Q: The target is a starch synthase from Eubacteriales, possibly just one domain: MKKILFIASEAVPFIKTGGLADVVGSLPKCFDKQYFDVRVMIPKYLCIKESFRNDMKYLNHFYMDYLGQSRYVGILEYVYEGITFYFIDNESYFCGSRPYGDWYCDLEKFAFFSRAALSSLPVIGFQPDVVHCHDWQTGLIPVFLKDKFHEGEFFRNMKSVMTIHNLKFQGVWDVKTIQRLSGLPDYYFTPDKLEAYKDGNMLKGGLVYADAITTVSNTYAEEIKTPVLRRRA

The starting minibinder is: DDDTDDIFAFFEKVFENFGFAKGIFRSPLKNLKKLAKKNNLSTGTVFSYLLTIVRYFFLFYDDDEDLFERFLSR

Here is the predicted structure of the unmutated complex.
């Protein structure tokens, strides 16, 4: 049995602003349950339809130190069309009328989400062989995994895949801000890691540290074959 | 559409040429064909799904880098 967890900012039928949600909500159904256990994790946005939110099953919660505060992390479950969906709950971060809004607030909440998603896995007892991350919102996950999470036995053999749906959004701000929001040490902020053109870049971090990369177009898939693109990403 | 059928035909040949495990990855390919037709998925989306299946294969089976590079050259 191979275990895969999709970690993303959106998934049909719960929340969609673009094609990322279609991929995350649809691809898991392609995998035969005889050989694969594929689950999905997204934030519990308050803008998710109330009928879905009311039917989510509370599983557990924990507290995580983030930006100098102990932050609540709730974990809920919804089984939709045979696929298990997990929801990371923190109403301070996920209370907006839309999943995305102010750029700085988005950087903070998805840095929080990326760390909370990995931290939640031992709490719910689901140990994927592969975490599959989608765009910049989950770009810090491959970095966190290689940084400290792999030191723990639960995560030691866990691999990551990073999919690029939209290169327009990369999770970019000055290095000091990205460093503070991620909690990563100076070591990660060099041009071969998360730094790009004097800024910190969350998508770049995910692409550099992921074990494999995929894209949504033939042209971009050809570009990932070249050593130059793989190093720049 | 017809471009989607061409992509499936290409990957079916690739899967045969690289000897991908018939049992474990045959079902995802068939299910993806059904999903793509039912939901009228774009060729880009179908390509992304097929590449994902290939990536999982190499990650799960600790594959030879030479075999993976041969796949990418196609």
């Amino acid at each position: 049995m191979k275990k895969i967890l999709f970690i993303a900012s959106e998934a049909v039928p719960f929340i969609k602003t673009g094609g990322l949600a279609d991929v995350v909500g649809s691809l898991p159904k392609c995998f035969d349950k005889q050989y694969f256990d594929v689950r999905v994790m997204i934030p519990k946005y308050l803008c998710i339809k109330e009928s879905f939110r009311n039917d989510m099953k509370y599983l557990n919660h924990f507290y995580m130190d983030y930006l100098g505060q102990s932050r609540y992390v709730g974990i809920l479950e919804y089984v939709y069309e045979g696929i298990t969906f997990y929801f990371i709950d923190n109403e301070s971060y996920f209370c907006g009328s839309r999943p995305y809004g102010d750029w700085y607030c988005d950087l903070e909440k998805f840095a929080f989400f990326s760390r909370a998603a990995l931290s939640s896995l031992p709490v719910i007892g689901f140990q994927p062989d592969v975490v599959h991350c989608h765009d910049w919102q989950t770009g810090l996950i491959p970095v966190f995994l290689k940084d400290k999470f792999h030191e723990g036995e639960f995560f030691r053999n866990m691999k990551s895949v990073m999919t690029i749906h939209n290169l327009k959004f990369q999770g970019v701000w000055d290095v000091k801000t990205i460093q503070r929001l991620s909690g990563l040490p100076d070591y990660y902020f060099t041009p071969d890691k998360l730094e790009a053109y004097k800024d910190g870049n969350m998508l770049k971090g995910g692409l550099v540290y992921a074990d494999a990369i995929t894209t949504v177009s033939n042209t971009y898939a050809e570009e990932i074959k070249t050593p130059v693109l793989r190093r720049r990403a | 559409d017809d471009d989607t059928d061409d992509i499936f035909a290409f990957f079916e040949k690739v899967f045969e040429n690289f000897g991908f495990a018939k049992g474990i990855f045959r079902s995802p390919l068939k299910n993806l064909k059904k999903l793509a037709k039912k939901n009228n998925l774009s060729t880009g989306t179908v390509f992304s799904y097929l590449l994902t299946i290939v990536r999982y294969f190499f990650l799960f089976y600790d594959d030879d880098e030479d075999l993976f590079e041969r796949f990418l050259s196609r």

Where do they meet?

A: The binder's second and third helices cover a largely hydrophobic target surface: helix residues V23, L27 and C30, loop residues F31 and Y35, and strand residues including I4, F36 and V130. All structures and outcomes here are computed, so experiments could show otherwise.

Q: Is binding better after P28S in the binder's second helix?

A: Better, as predicted, so it is kept. Proline rests against target F31, while serine only grazes that area. Neighbouring binder S27 gains a hydrogen bond to target D32, though some contacts elsewhere disappear. Removing proline may let the helix settle differently.

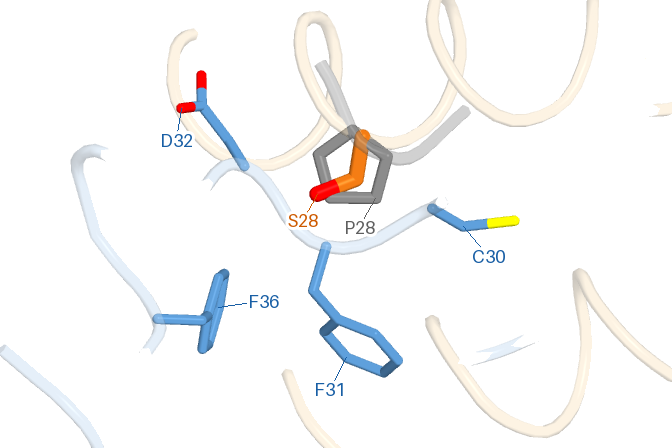
P28S beside target C30, F31, D32 and F36, with the old side chain gray, the new one orange and target residues blue. Only one of the repeated predictions is pictured each time, with dashes for its possible hydrogen bonds; a bond that most other predictions lack is treated as absent in the text.

Q: How does F60R, in the third helix, compare with the running best?

A: Its predicted affinity falls far short. Binder F60 nestles among target K2, I4, F36, D129 and V130, whereas the arginine candidate cannot be placed reliably. A charge probably suits this mostly greasy pocket poorly.

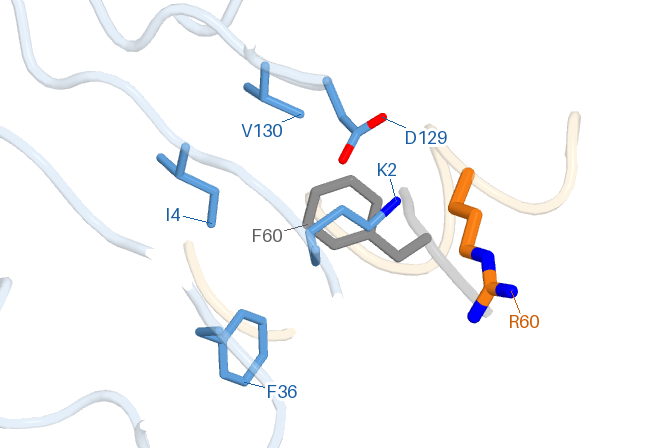
F60R with target K2, I4, F36, D129 and V130.

Q: Is the L59I candidate a stronger binder?

A: Yes, it is modelled as stronger and carried forward. Leucine lies against target V130 and K159; isoleucine only brushes V130, V161 and A212. Binder I53 gains contact with target F31, so the benefit may come from how the third helix sits.

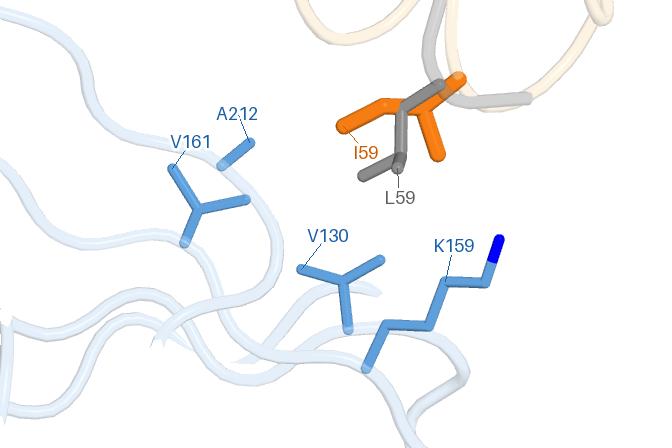
L59I with target V130, K159, V161 and A212.

Q: Would I24Y, in the second helix, be worth keeping?

A: No, predicted binding declines. Both side chains meet target Y35 and F36, but binder Y56 loses target V130 and binder F57 loses target F36. The larger ring may nudge the third helix away.

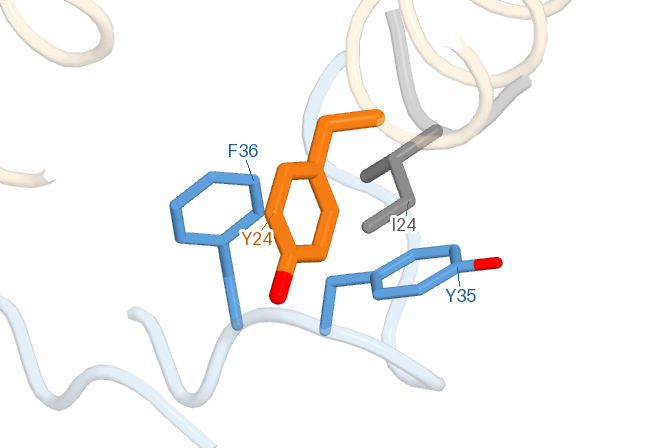
I24Y with target Y35 and F36.

Q: What would you expect N31L to do to binding?

A: Probably strengthen it, and it joins the running best. Asparagine hydrogen-bonds to the backbone of target C30. Leucine gives up that bond but covers C30, F31 and D32, and the broader nonpolar contact seems to repay the loss.

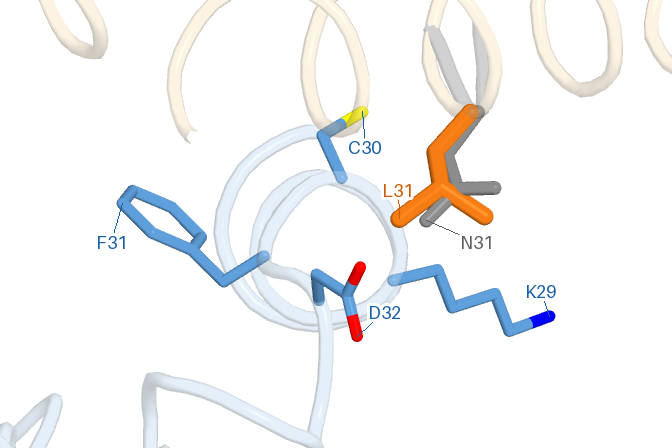
N31L with target K29, C30, F31 and D32.

Q: Is binding better with D2K and I24Y together?

A: No, the prediction is worse. Binder position 2, in the first helix, has no lasting target contact either way. Tyrosine keeps target F36 but loses Y35, and binder F57 and Y61 both leave F36. I24Y is the likelier cause, given its earlier result alone.

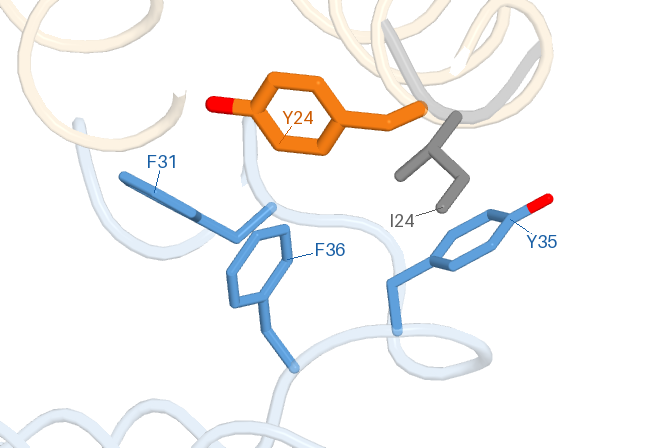
I24Y with target F31, Y35 and F36.

Q: How does F60A compare with the running best?

A: It falls far below in predicted affinity, with no dependable binding position. Alanine is nonpolar but presumably too small to replace the ring between target I4, F36 and V130.

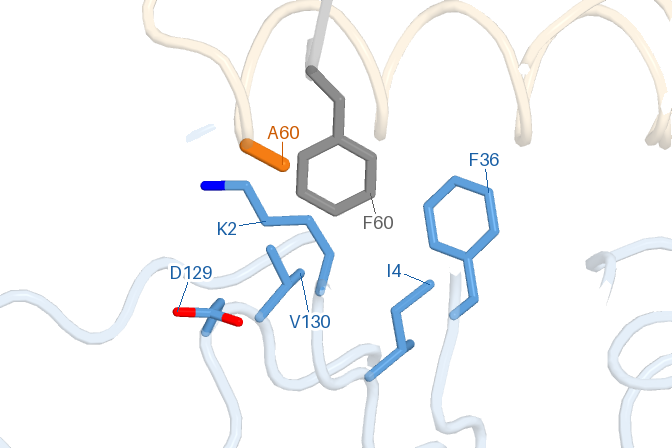
F60A with target K2, I4, F36, D129 and V130.

Q: Does G23K make a stronger binder?

A: No, it is predicted to bind about as well and is left out. This second-helix glycine makes no steady target contact, and lysine merely skims target Y35. Binder R55 loses target A212 without evident cost.

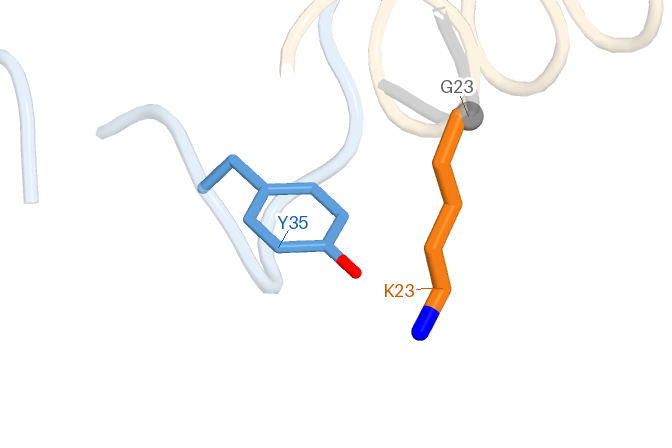
G23K near target Y35.

Q: If D63A were adopted, would it be worth keeping?

A: Not especially; computed binding hardly changes, so aspartate stays. Neither residue in this binder loop holds a contact with the target.

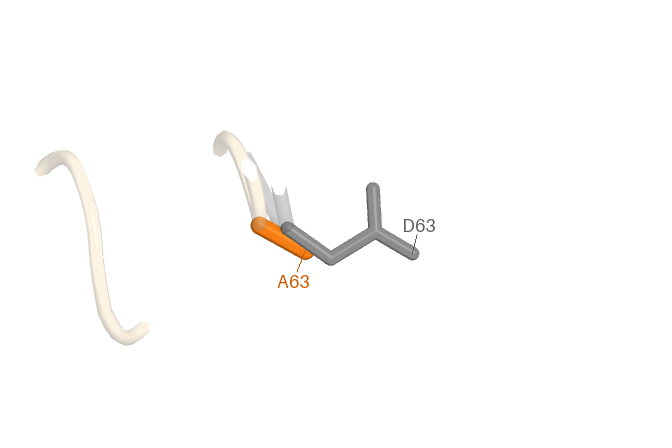
D63A, with no target residue close enough to draw.

Q: What should F60W do to binding strength?

A: Probably weaken it greatly. Tryptophan retains target K2, I4, F36 and V130 but loses D129. Binder F57 and Y61 lose their hold on target F36, while binder R55 and I59 gain contacts. The bigger ring apparently fits only by displacing its neighbours.

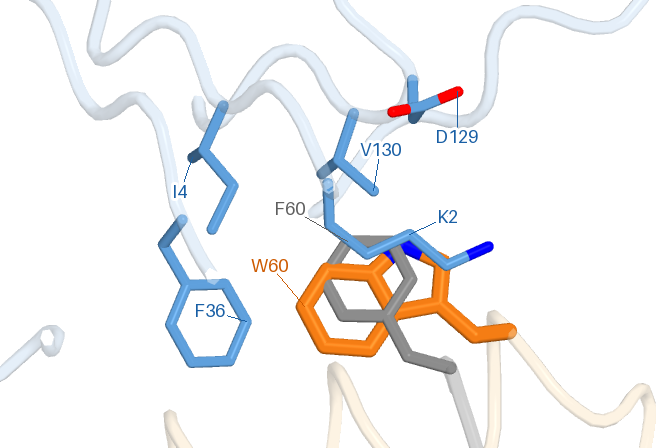
F60W with target K2, I4, F36, D129 and V130.

Q: Is binding better after I24L?

A: No, it is modelled as worse. Leucine meets target Y35 and F36 just as isoleucine does, so the contacts don't explain the decline.

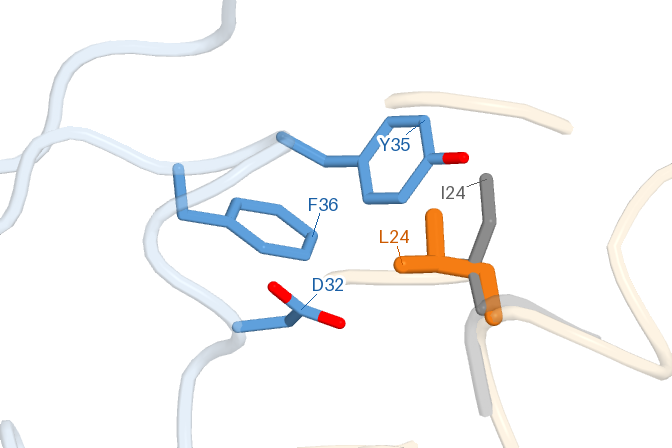
I24L with target D32, Y35 and F36.

Q: How does L35S measure up to the running best?

A: Its predicted affinity is far lower. Leucine, in the second helix, leans on target S26; serine just grazes C30. Binder S28 also loses its hydrogen bond to the C30 backbone. Leucine's bulk may brace the binder against the target helix.

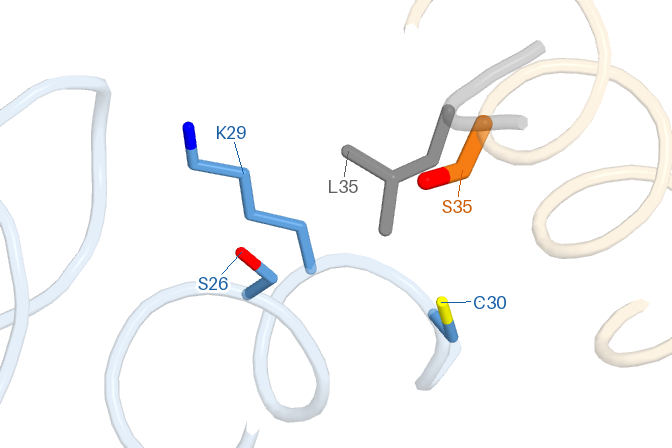
L35S with target S26, K29 and C30.

Q: Is the Y61Q candidate a stronger binder?

A: No, weaker by prediction. Tyrosine, in the third helix, lies against target K2 and F36, while glutamine holds neither. Binder F60 also loses target D129. The ring likely helps cover the pocket's rim.

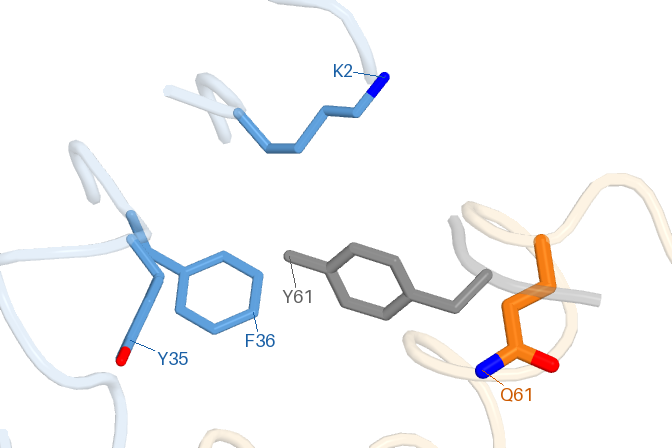
Y61Q with target K2, Y35 and F36.

Q: Would F57I with F60A be worth adopting?

A: No, predicted binding declines steeply. Isoleucine only brushes target F36, where phenylalanine sits firmly. Alanine keeps just target K2, adding a backbone hydrogen bond. A new salt bridge between binder D63 and target K159 doesn't rescue the candidate. F60A alone causes a large drop, so the share of F57I is unclear.

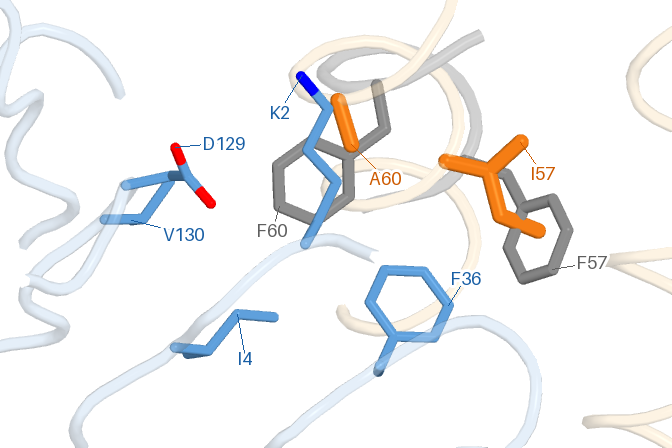
F60A and F57I with target K2, I4, F36, D129 and V130.

Q: What would you expect from T52I with Y56I, both in the third helix?

A: Probably stronger binding, and both are carried forward. Position 52 stays against target L27, now with a wholly nonpolar side chain. Position 56 keeps target F31 but gives up I4, V130, V161 and a hydrogen bond to H132. Binder F57 gains target F31, and binder I59 gains target A212. The helix may seat better, but neither substitution can be credited alone.

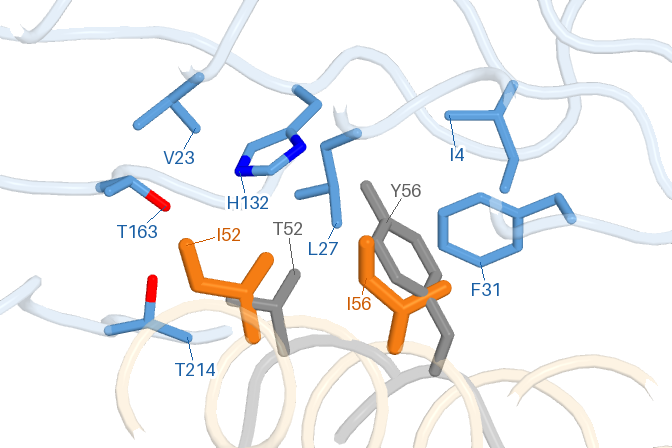
Y56I and T52I with target residues including I4, L27, F31 and H132.

Q: Is binding better after F57D?

A: No, it is predicted to be worse. Phenylalanine contacts target F31 and F36, whereas aspartate only skims F36. A small charged group probably suits these rings poorly, despite binder Y49 and I56 gaining contacts.

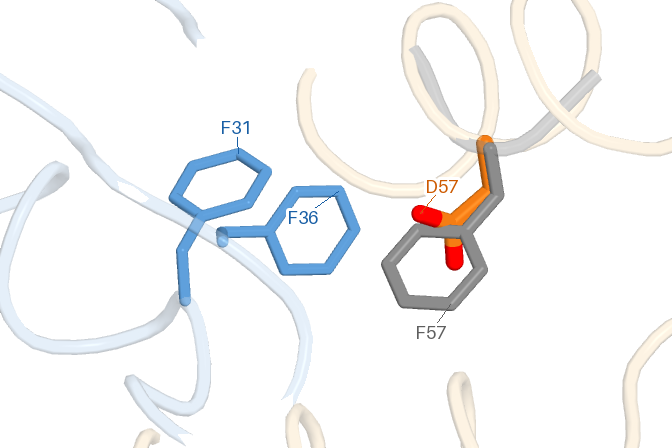
F57D with target F31 and F36.

Q: Which design comes out best?

A: The one carrying P28S, N31L, T52I, Y56I and L59I, predicted to bind far better than the start: DDDTDDIFAFFEKVFENFGFAKGIFRSSLKLLKKLAKKNNLSTGTVFSYLLIIVRIFFIFYDDDEDLFERFLSR

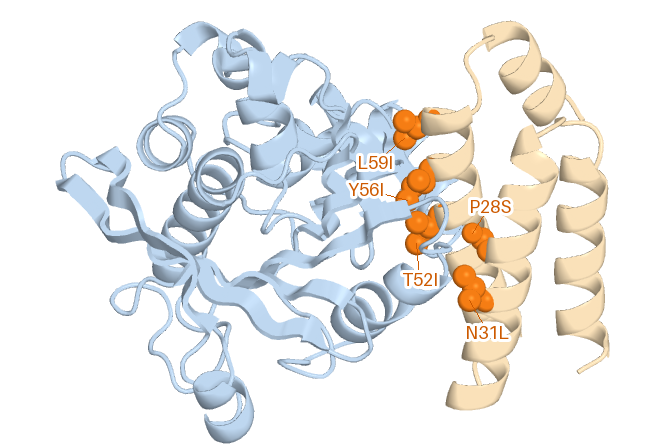
The whole final complex, with the target pale blue, the binder pale orange and side chains that differ from the start as orange spheres.

Q: What does this target want from a binder?

A: The predictions favor well-fitted hydrophobic side chains. Binder F60 suits the pocket around target I4, F36 and V130, with aromatic F57 and Y61 also covering F36. Binder 24 does best as isoleucine against target Y35 and F36. Leucines at binder 31 and 35 cover the region around target C30, whose backbone hydrogen-bonds to the favored serine at binder 28. Isoleucine is preferred at binder 59 and, as a pair, at 52 and 56.

The predictions argue against smaller, larger or charged replacements for binder F60, against tyrosine or leucine at 24, and against polar replacements at 35, 57 and 61. The substitutions tried at peripheral positions 23 and 63 offer no computed gain.